The surface covered in this study is a largely helical face, edged by loops and strands, of a DUF2218 domain-containing protein from Alphaproteobacteria. The binder is a nanobody with three binding loops, CDR1 to CDR3. Every structure and change in binding described here is a computed prediction, not a laboratory measurement.

Target sequence: MPASVARVAMEQPRRYLGQLCRHFAHRLPVTLAETSGSIAFPAGTCALAAEGDVLALRIEAADPAALPGLEDVVARHLLRFAFRDPPEVSWAREAG

Starting nanobody: QVQLVESGGGLVQAGGSLRLSCAASGYTISNIAVGWFRQAPGKEREGVAAMSGISGSPLYADSVKGRFTISRDKGKNTVYLQMDSLKPEDTATYYCAARDPDDVRNPYSHWGQGTQVTVSS

Backbone model:
Amino acid sequence: MPASVARVAMEQPRRYLGQLCRHFAHRLPVTLAETSGSIAFPAGTCALAAEGDVLALRIEAADPAALPGLEDVVARHLLRFAFRDPPEVSWAREAG
Amino acid sequence: QVQLVESGGGLVQAGGSLRLSCAASGYTISNIAVGWFRQAPGKEREGVAAMSGISGSPLYADSVKGRFTISRDKGKNTVYLQMDSLKPEDTATYYCAARDPDDVRNPYSHWGQGTQVTVSS
């Protein structure tokens, strides 16, 4: 499964994980636990995990060309929520 | 009104090159995800190349790596696909696609009409 991963160094990764999940839950299927979550987009999925001072993101899509678009959906929202101290978001693509 | 218009397709011999252009109007595509897709008769549409809006990182299908290059020109609000070392199996209708920032569901919401690329042996 084609995938794109980002490990985002930031303060309070659990807070932003929750904020992202609750935001998308208005429109999309979402699961949310204390340190993990998932968002089901029509074109793929995003798994989220809070690991110390890192928000770990993993996007999977059957069509690899969907990955850049999904990356932008997730990153844009994270950067908007973290507007006072925006983190760097760098994606690394993995072949399925 | 958002519009994407492809151009630059045509007939070319195997081993040749073409440069596709996708001109956008109605909004700015400089910082959003864009991509090129293709569909040959009787086949499903497949992603060829895509570029993230935030990182600018390109992604290519394995079948075109090393031969195709996606790029954009911010001043012209245009996306390009440089296609080198073309093969008959690259024959398809090529579509430009762009993300809509207001669409939280789909990676790409705006699509062009397509431009035909035919590669003869």

Numbering runs sequentially along each chain, without an antibody numbering scheme. All swaps are in the binder and are made on the running best, initially the starting nanobody, which the model cannot place reliably on the target.

## Variant 1

What does V104P + Y108H do in CDR3?

Result: The variant is a poorer predicted binder. Proline restricts the backbone and histidine shrinks an aromatic side chain, but with no reliable placement before or after, contacts cannot explain the decline.

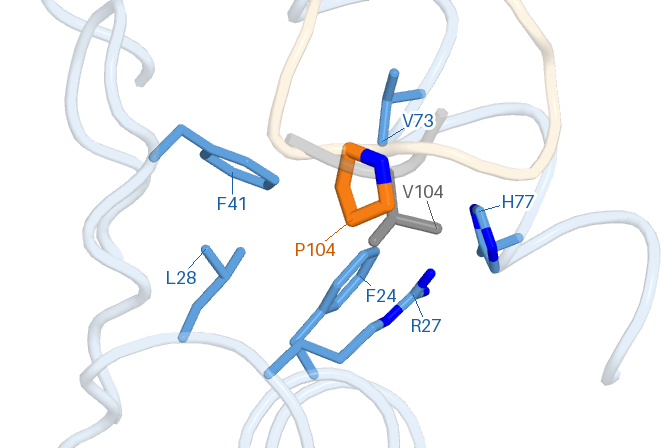
V104P near target F24, R27 and L28, with the old side chain gray, the new one orange and target residues blue. Only one of the repeated predictions is pictured each time, with dashes for its possible hydrogen bonds; the text counts only contacts that most of the models share.

## Variant 2

What if two prolines go, with P58D + P107A?

Result: The pair is expected to hurt. Losing these prolines could loosen CDR2 and CDR3, though the binding position remains too uncertain to tell.

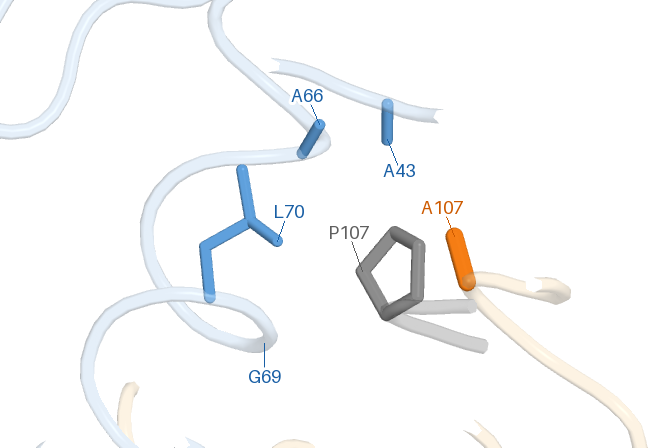
P107A with target A43, A66, G69 and L70.

## Variant 3

How does CDR2 take G53L + L59K?

Result: The modelled interaction gets weaker. One swap adds bulk at a flexible glycine and the other adds charge, but there is still no trustworthy interface in which to judge them.

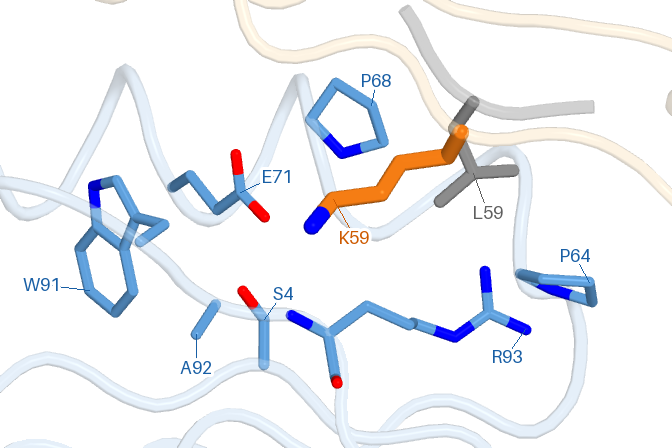
L59K with target P64, P68, E71 and R93.

## Variant 4

What comes of N31F + V104M, in CDR1 and CDR3?

Result: This variant is inferior by the score. The larger hydrophobic side chains bring no settled placement, so the cause is unclear and the start remains the running best.

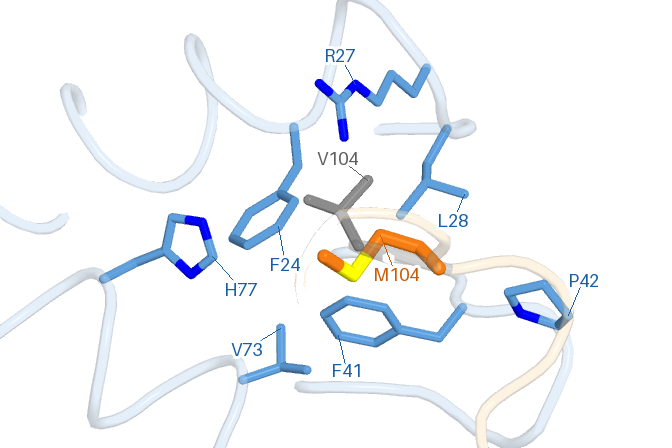
V104M with target F24, R27, L28 and F41.

## Variant 5

What happens with I54L + R99L, in CDR2 and CDR3?

Result: The variant is a better predicted binder and becomes the running best. The nanobody now has a defined position, with its L54 against target D72 and A75, and its L99 grazing target G69, D72, V73 and R76.

Both leucines meet the same helix. Removing a long, positive side chain near target R76 may ease the approach, and leucine may fit at 54 better than isoleucine, which branches closer to the backbone. Neither swap is tested alone.

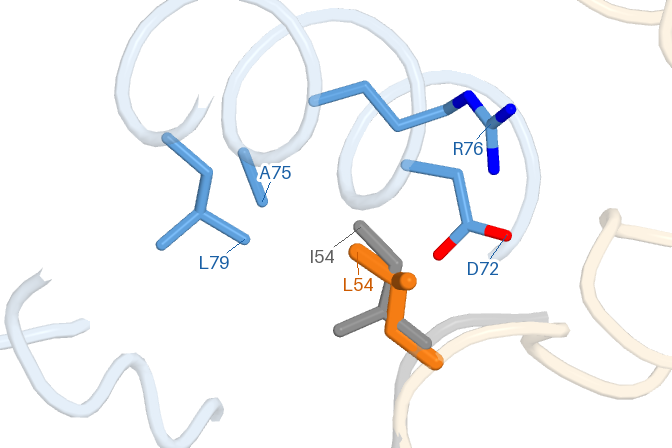
I54L with target D72, A75, R76 and L79.

## Variant 6

What follows from shortening both leucines, with L54T + L99V?

Result: The change is predicted to destabilize the complex. Binder T54 loses target A75 and only brushes D72, while binder V99 rests on target G69 alone. Binder A33 gains target P68, but binder P58 loses its backbone hydrogen bond to target R93. The shorter side chains probably reach too little of the helix.

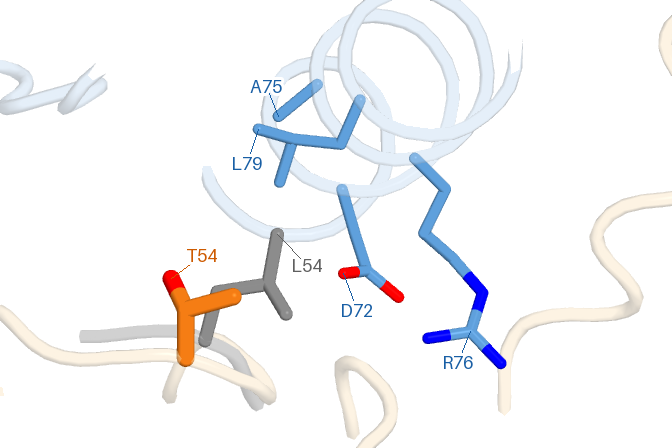
L54T with target D72, A75, R76 and L79.

## Variant 7

How does A50F + L59N fare in CDR2?

Result: The modelled interaction gets much weaker, and the placement becomes unreliable. In the running best, A50 lies against target A65 and P68, and L59 against target P64, L67, P68 and R93. Phenylalanine may overfill the first spot, and polar asparagine may suit the mostly nonpolar second one poorly.

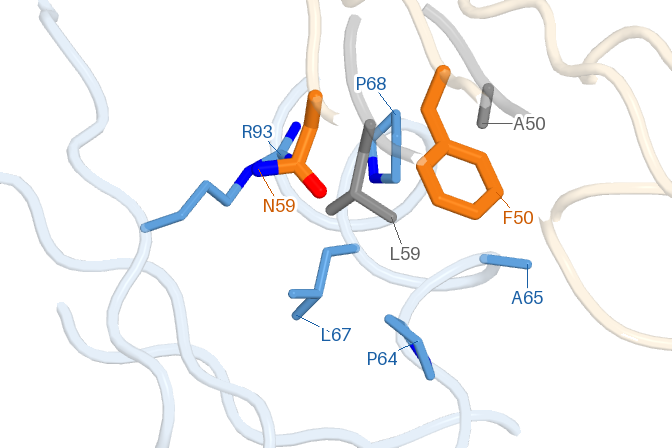
L59N and A50F with target P64, A65, L67, P68 and R93.

## Variant 8

What is the effect of A33K + L59I, in CDR1 and CDR2?

Result: This is a far poorer predicted binder, again with no dependable position. Binder A33 normally touches target D72 and hydrogen-bonds to it through the backbone. Lysine offers a complementary charge, but may not fit so close an approach. Isoleucine could also disturb the packing of binder residue 59 on target P64 and P68.

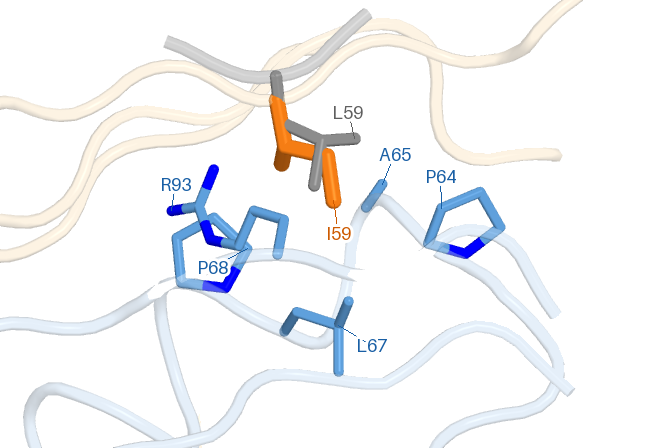
L59I with target P64, A65, L67, P68 and R93.

## Variant 9

What do two aromatic rings, L59F + N106Y, bring to CDR2 and CDR3?

Result: They are expected to help, and both enter the running best. Binder F59 keeps target P64 and P68, trading L67 and R93 for A65. Binder Y106 meets target P42, where asparagine had no lasting contact. Elsewhere, binder P107 gains target A66 and binder A50 loses target A65.

Aromatic faces often stack well on prolines, which could explain a contribution from either swap.

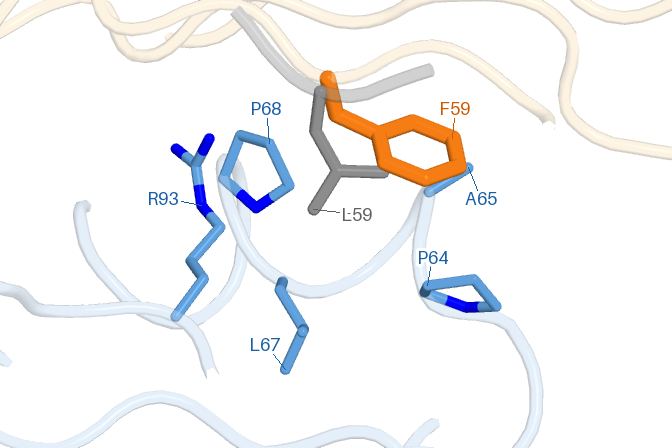
L59F with target P64, A65, L67, P68 and R93.

## Variant 10

How does F59L + V104I compare?

Result: It is inferior by the score. Binder L59 resumes its earlier contacts, and binder I104 adds target L28 to the F24 and R27 that valine touched. Binder R105, however, leaves target P42. Either the lost ring or a shift in CDR3 could outweigh the added packing.

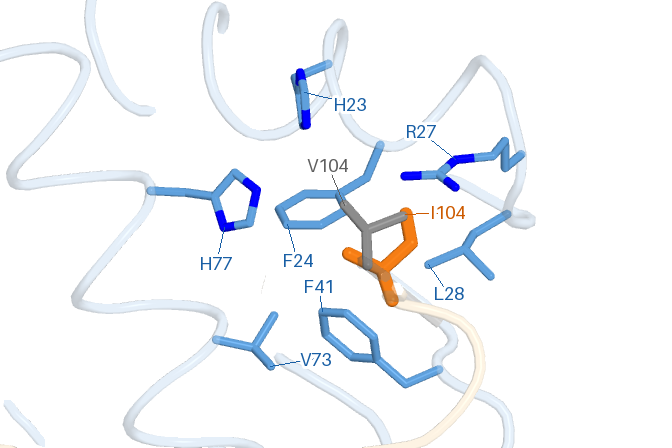
V104I with target F24, R27, L28 and F41.

## Variant 11

What results from A33V + Y106F?

Result: The pair is predicted to destabilize the complex greatly. Binder V33 spreads onto target P68 and G69 and still touches D72, but the backbone hydrogen bond to D72 is gone. Binder F106, lacking tyrosine's hydroxyl, holds no steady contact.

Binder L99 and P101 gain packing on the helix, yet binder S57 loses its hydrogen bonds to target R93, and binder R105 leaves target P42. Together with A33K, this suggests that position 33 needs to stay small, although Y106F may share the blame.

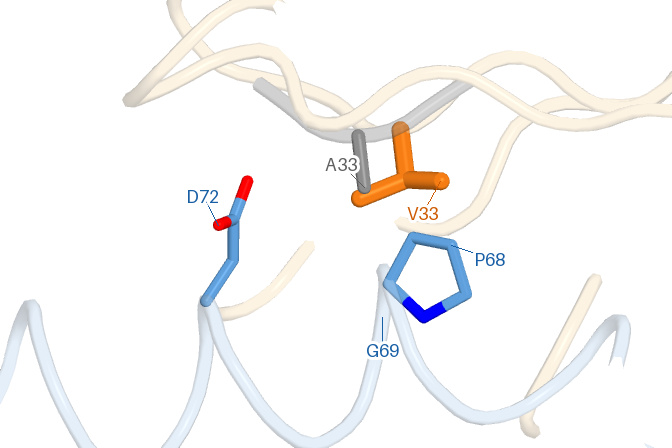
A33V with target P68, G69 and D72.

## Variant 12

What if one arginine is added and another removed, with S57R + R105L?

Result: The modelled interaction weakens. Binder S57 hydrogen-bonded to target R93, whereas R57 bonds to the backbone of target W91 and puts its positive charge near R93, probably causing repulsion. Binder L105 keeps target P42 but loses L28, and binder P107 slips off target A66.

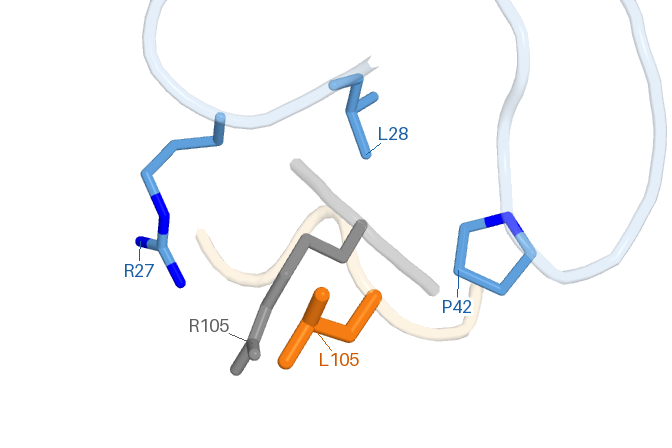
R105L with target R27, L28 and P42.

## Variant 13

What does S52I + F59L do to CDR2?

Result: The swaps are expected to hurt badly, and the model no longer settles on a position. Isoleucine cannot make the hydrogen bond from binder S52 to target D72. Variant 10 kept a defined interface with F59L, so suspicion falls mainly on position 52.

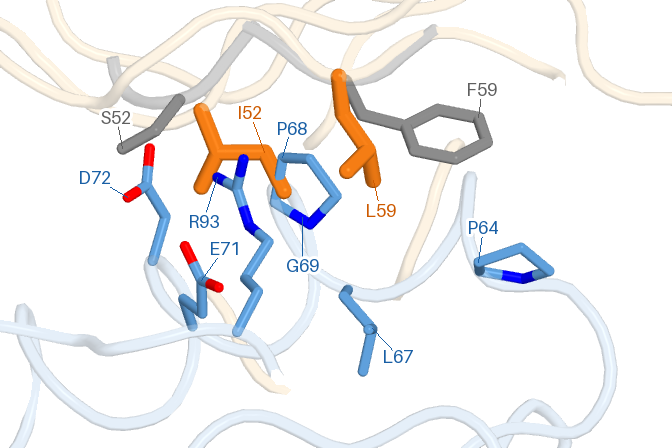
S52I and F59L laid onto the earlier design's pose, with target P64, P68, E71 and D72.

## Variant 14

How about S52L + Y106F?

Result: This variant is far inferior by the score and cannot be placed with confidence. Leucine also lacks a hydrogen-bonding group for target D72. Y106F may contribute by disturbing the contact with target P42, but variant 11 carried it and still had a defined position.

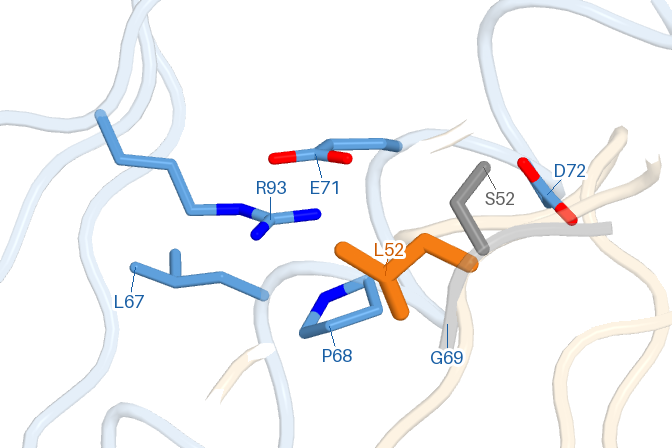
S52L laid onto the earlier design's pose, with target P68, E71 and D72.

## Variant 15

Where does S52V + P107N lead?

Result: It gives a much poorer predicted binder with an uncertain placement. Valine is nearer serine's size but is still nonpolar, suggesting that a greasy side chain sits badly beside target E71 and D72. The other swap removes a proline that nestled against target A43, A66, G69 and L70, and may be costly too.

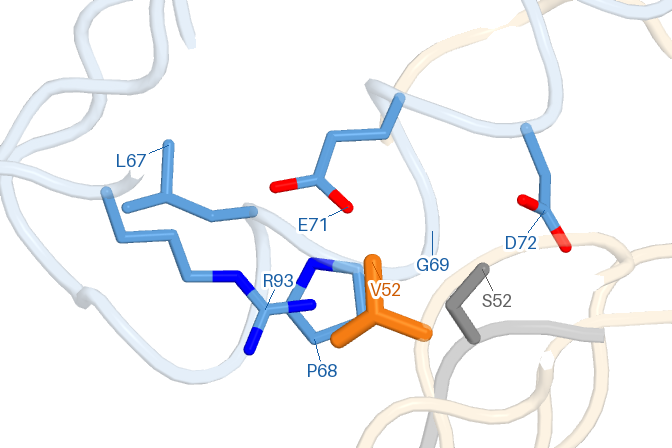
S52V laid onto the earlier design's pose, with target P68, E71 and D72.

## Variant 16

What is the outcome of S52N + V104P?

Result: The modelled interaction gets much stronger, making this the running best. Binder N52 replaces serine's hydrogen bond to target D72 with one to E71, and also leans on target P68. Binder P104 keeps target R27 and gives up F24, which binder Y106 now touches.

Binder I32 gains target R76 and binder L99 gains target V73. Lost are the contact of binder L54 with target D72, one hydrogen bond from binder S57 to target R93, and the contact of binder R105 with target P42.

Asparagine plausibly succeeds because it stays polar while reaching farther, and proline may brace CDR3. V104P also appears in the unsuccessful variant 1, with a different partner and background, so its own share is unknown.

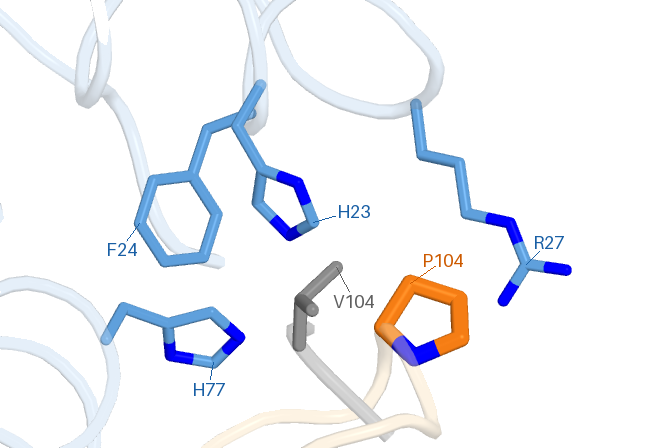
V104P with target H23, F24, R27 and H77.

## Variant 17

What do two hydroxyl groups, L54S + F59Y, do in CDR2?

Result: They are predicted to destabilize the complex substantially. Binder L54 lay on target A75 and R76, but serine only skims D72. Binder Y59 keeps target P64 and A65 but loses P68, as does binder N52.

New hydrogen bonds, from binder N52 to target D72 and binder S57 to target R93, apparently cannot repay the lost packing. As in variant 6, a short polar residue at 54 accompanies a decline.

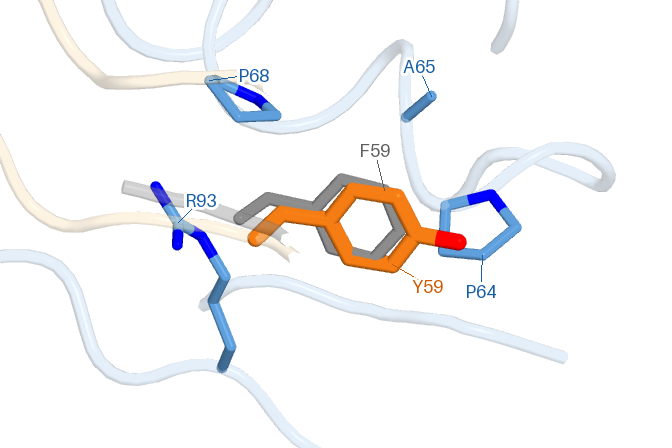
F59Y with target P64, A65, P68 and R93.

## Variant 18

What happens when CDR2 and CDR3 gain bulk through G53Q + P107W?

Result: The swaps are expected to hurt severely. Binder Q53 keeps glycine's backbone hydrogen bond to target D72 and adds packing there. Binder W107 holds target A66 and reaches A43, but loses proline's contacts with G69 and L70.

Binder L99 and P101 gain helix contacts, while binder I32, A33 and L54 lose packing on target R76, D72 and A75, respectively. The bulkier residues probably shift the loops out of their close fit.

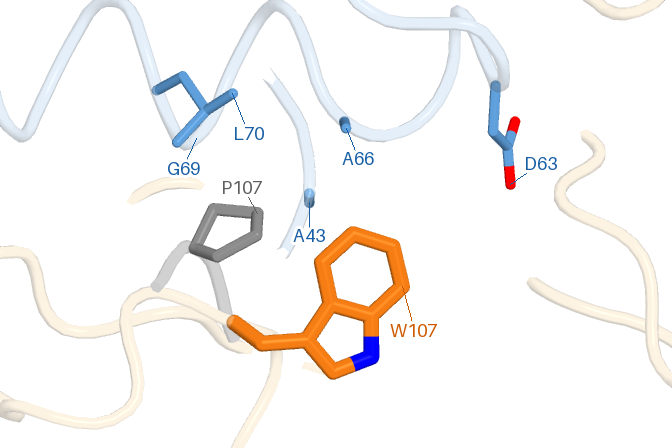
P107W with target A43, D63, A66, G69 and L70.

## What this target wants

The best predicted binder overall is variant 16, which carries S52N + I54L + L59F + R99L + V104P + N106Y and far surpasses the start.

Final nanobody: QVQLVESGGGLVQAGGSLRLSCAASGYTISNIAVGWFRQAPGKEREGVAAMNGLSGSPFYADSVKGRFTISRDKGKNTVYLQMDSLKPEDTATYYCAALDPDDPRYPYSHWGQGTQVTVSS

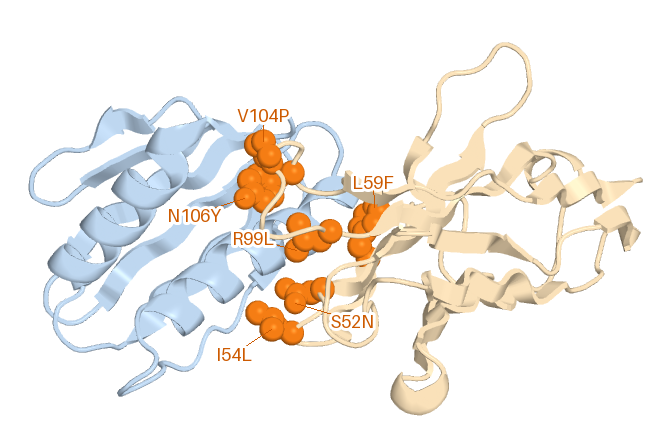
The final complex, with the target pale blue, the binder pale orange and side chains that differ from the start as orange spheres.

The predictions favor a close fit along the target helix from P64 to R80, though paired swaps make each preference an inference. At its center, target D72 takes backbone hydrogen bonds from binder A33 and G53, both best kept small. Binder position 52 favors a polar side chain, with asparagine reaching target E71.

Nonpolar packing surrounds these bonds. Binder F59 covers target P64, A65 and P68, binder L54 rests on target A75 and R76, and binder L99 meets target D72 and V73. In CDR3, Y106 lies among target F24, L28, F41 and V73, while compact P107 fits against target A66, G69 and L70.

Target arginines hold the edges. R27 meets binder P104 and the backbone of D102, R80 forms a salt bridge with binder D102, and R93 bonds to the backbone of binder S57 and P58.

The predictions argue against hydrophobic side chains at binder position 52, extra bulk at 33, 50, 53 or 107, short polar residues at 54, added polarity at 59, and positive charge at 57 beside target R93.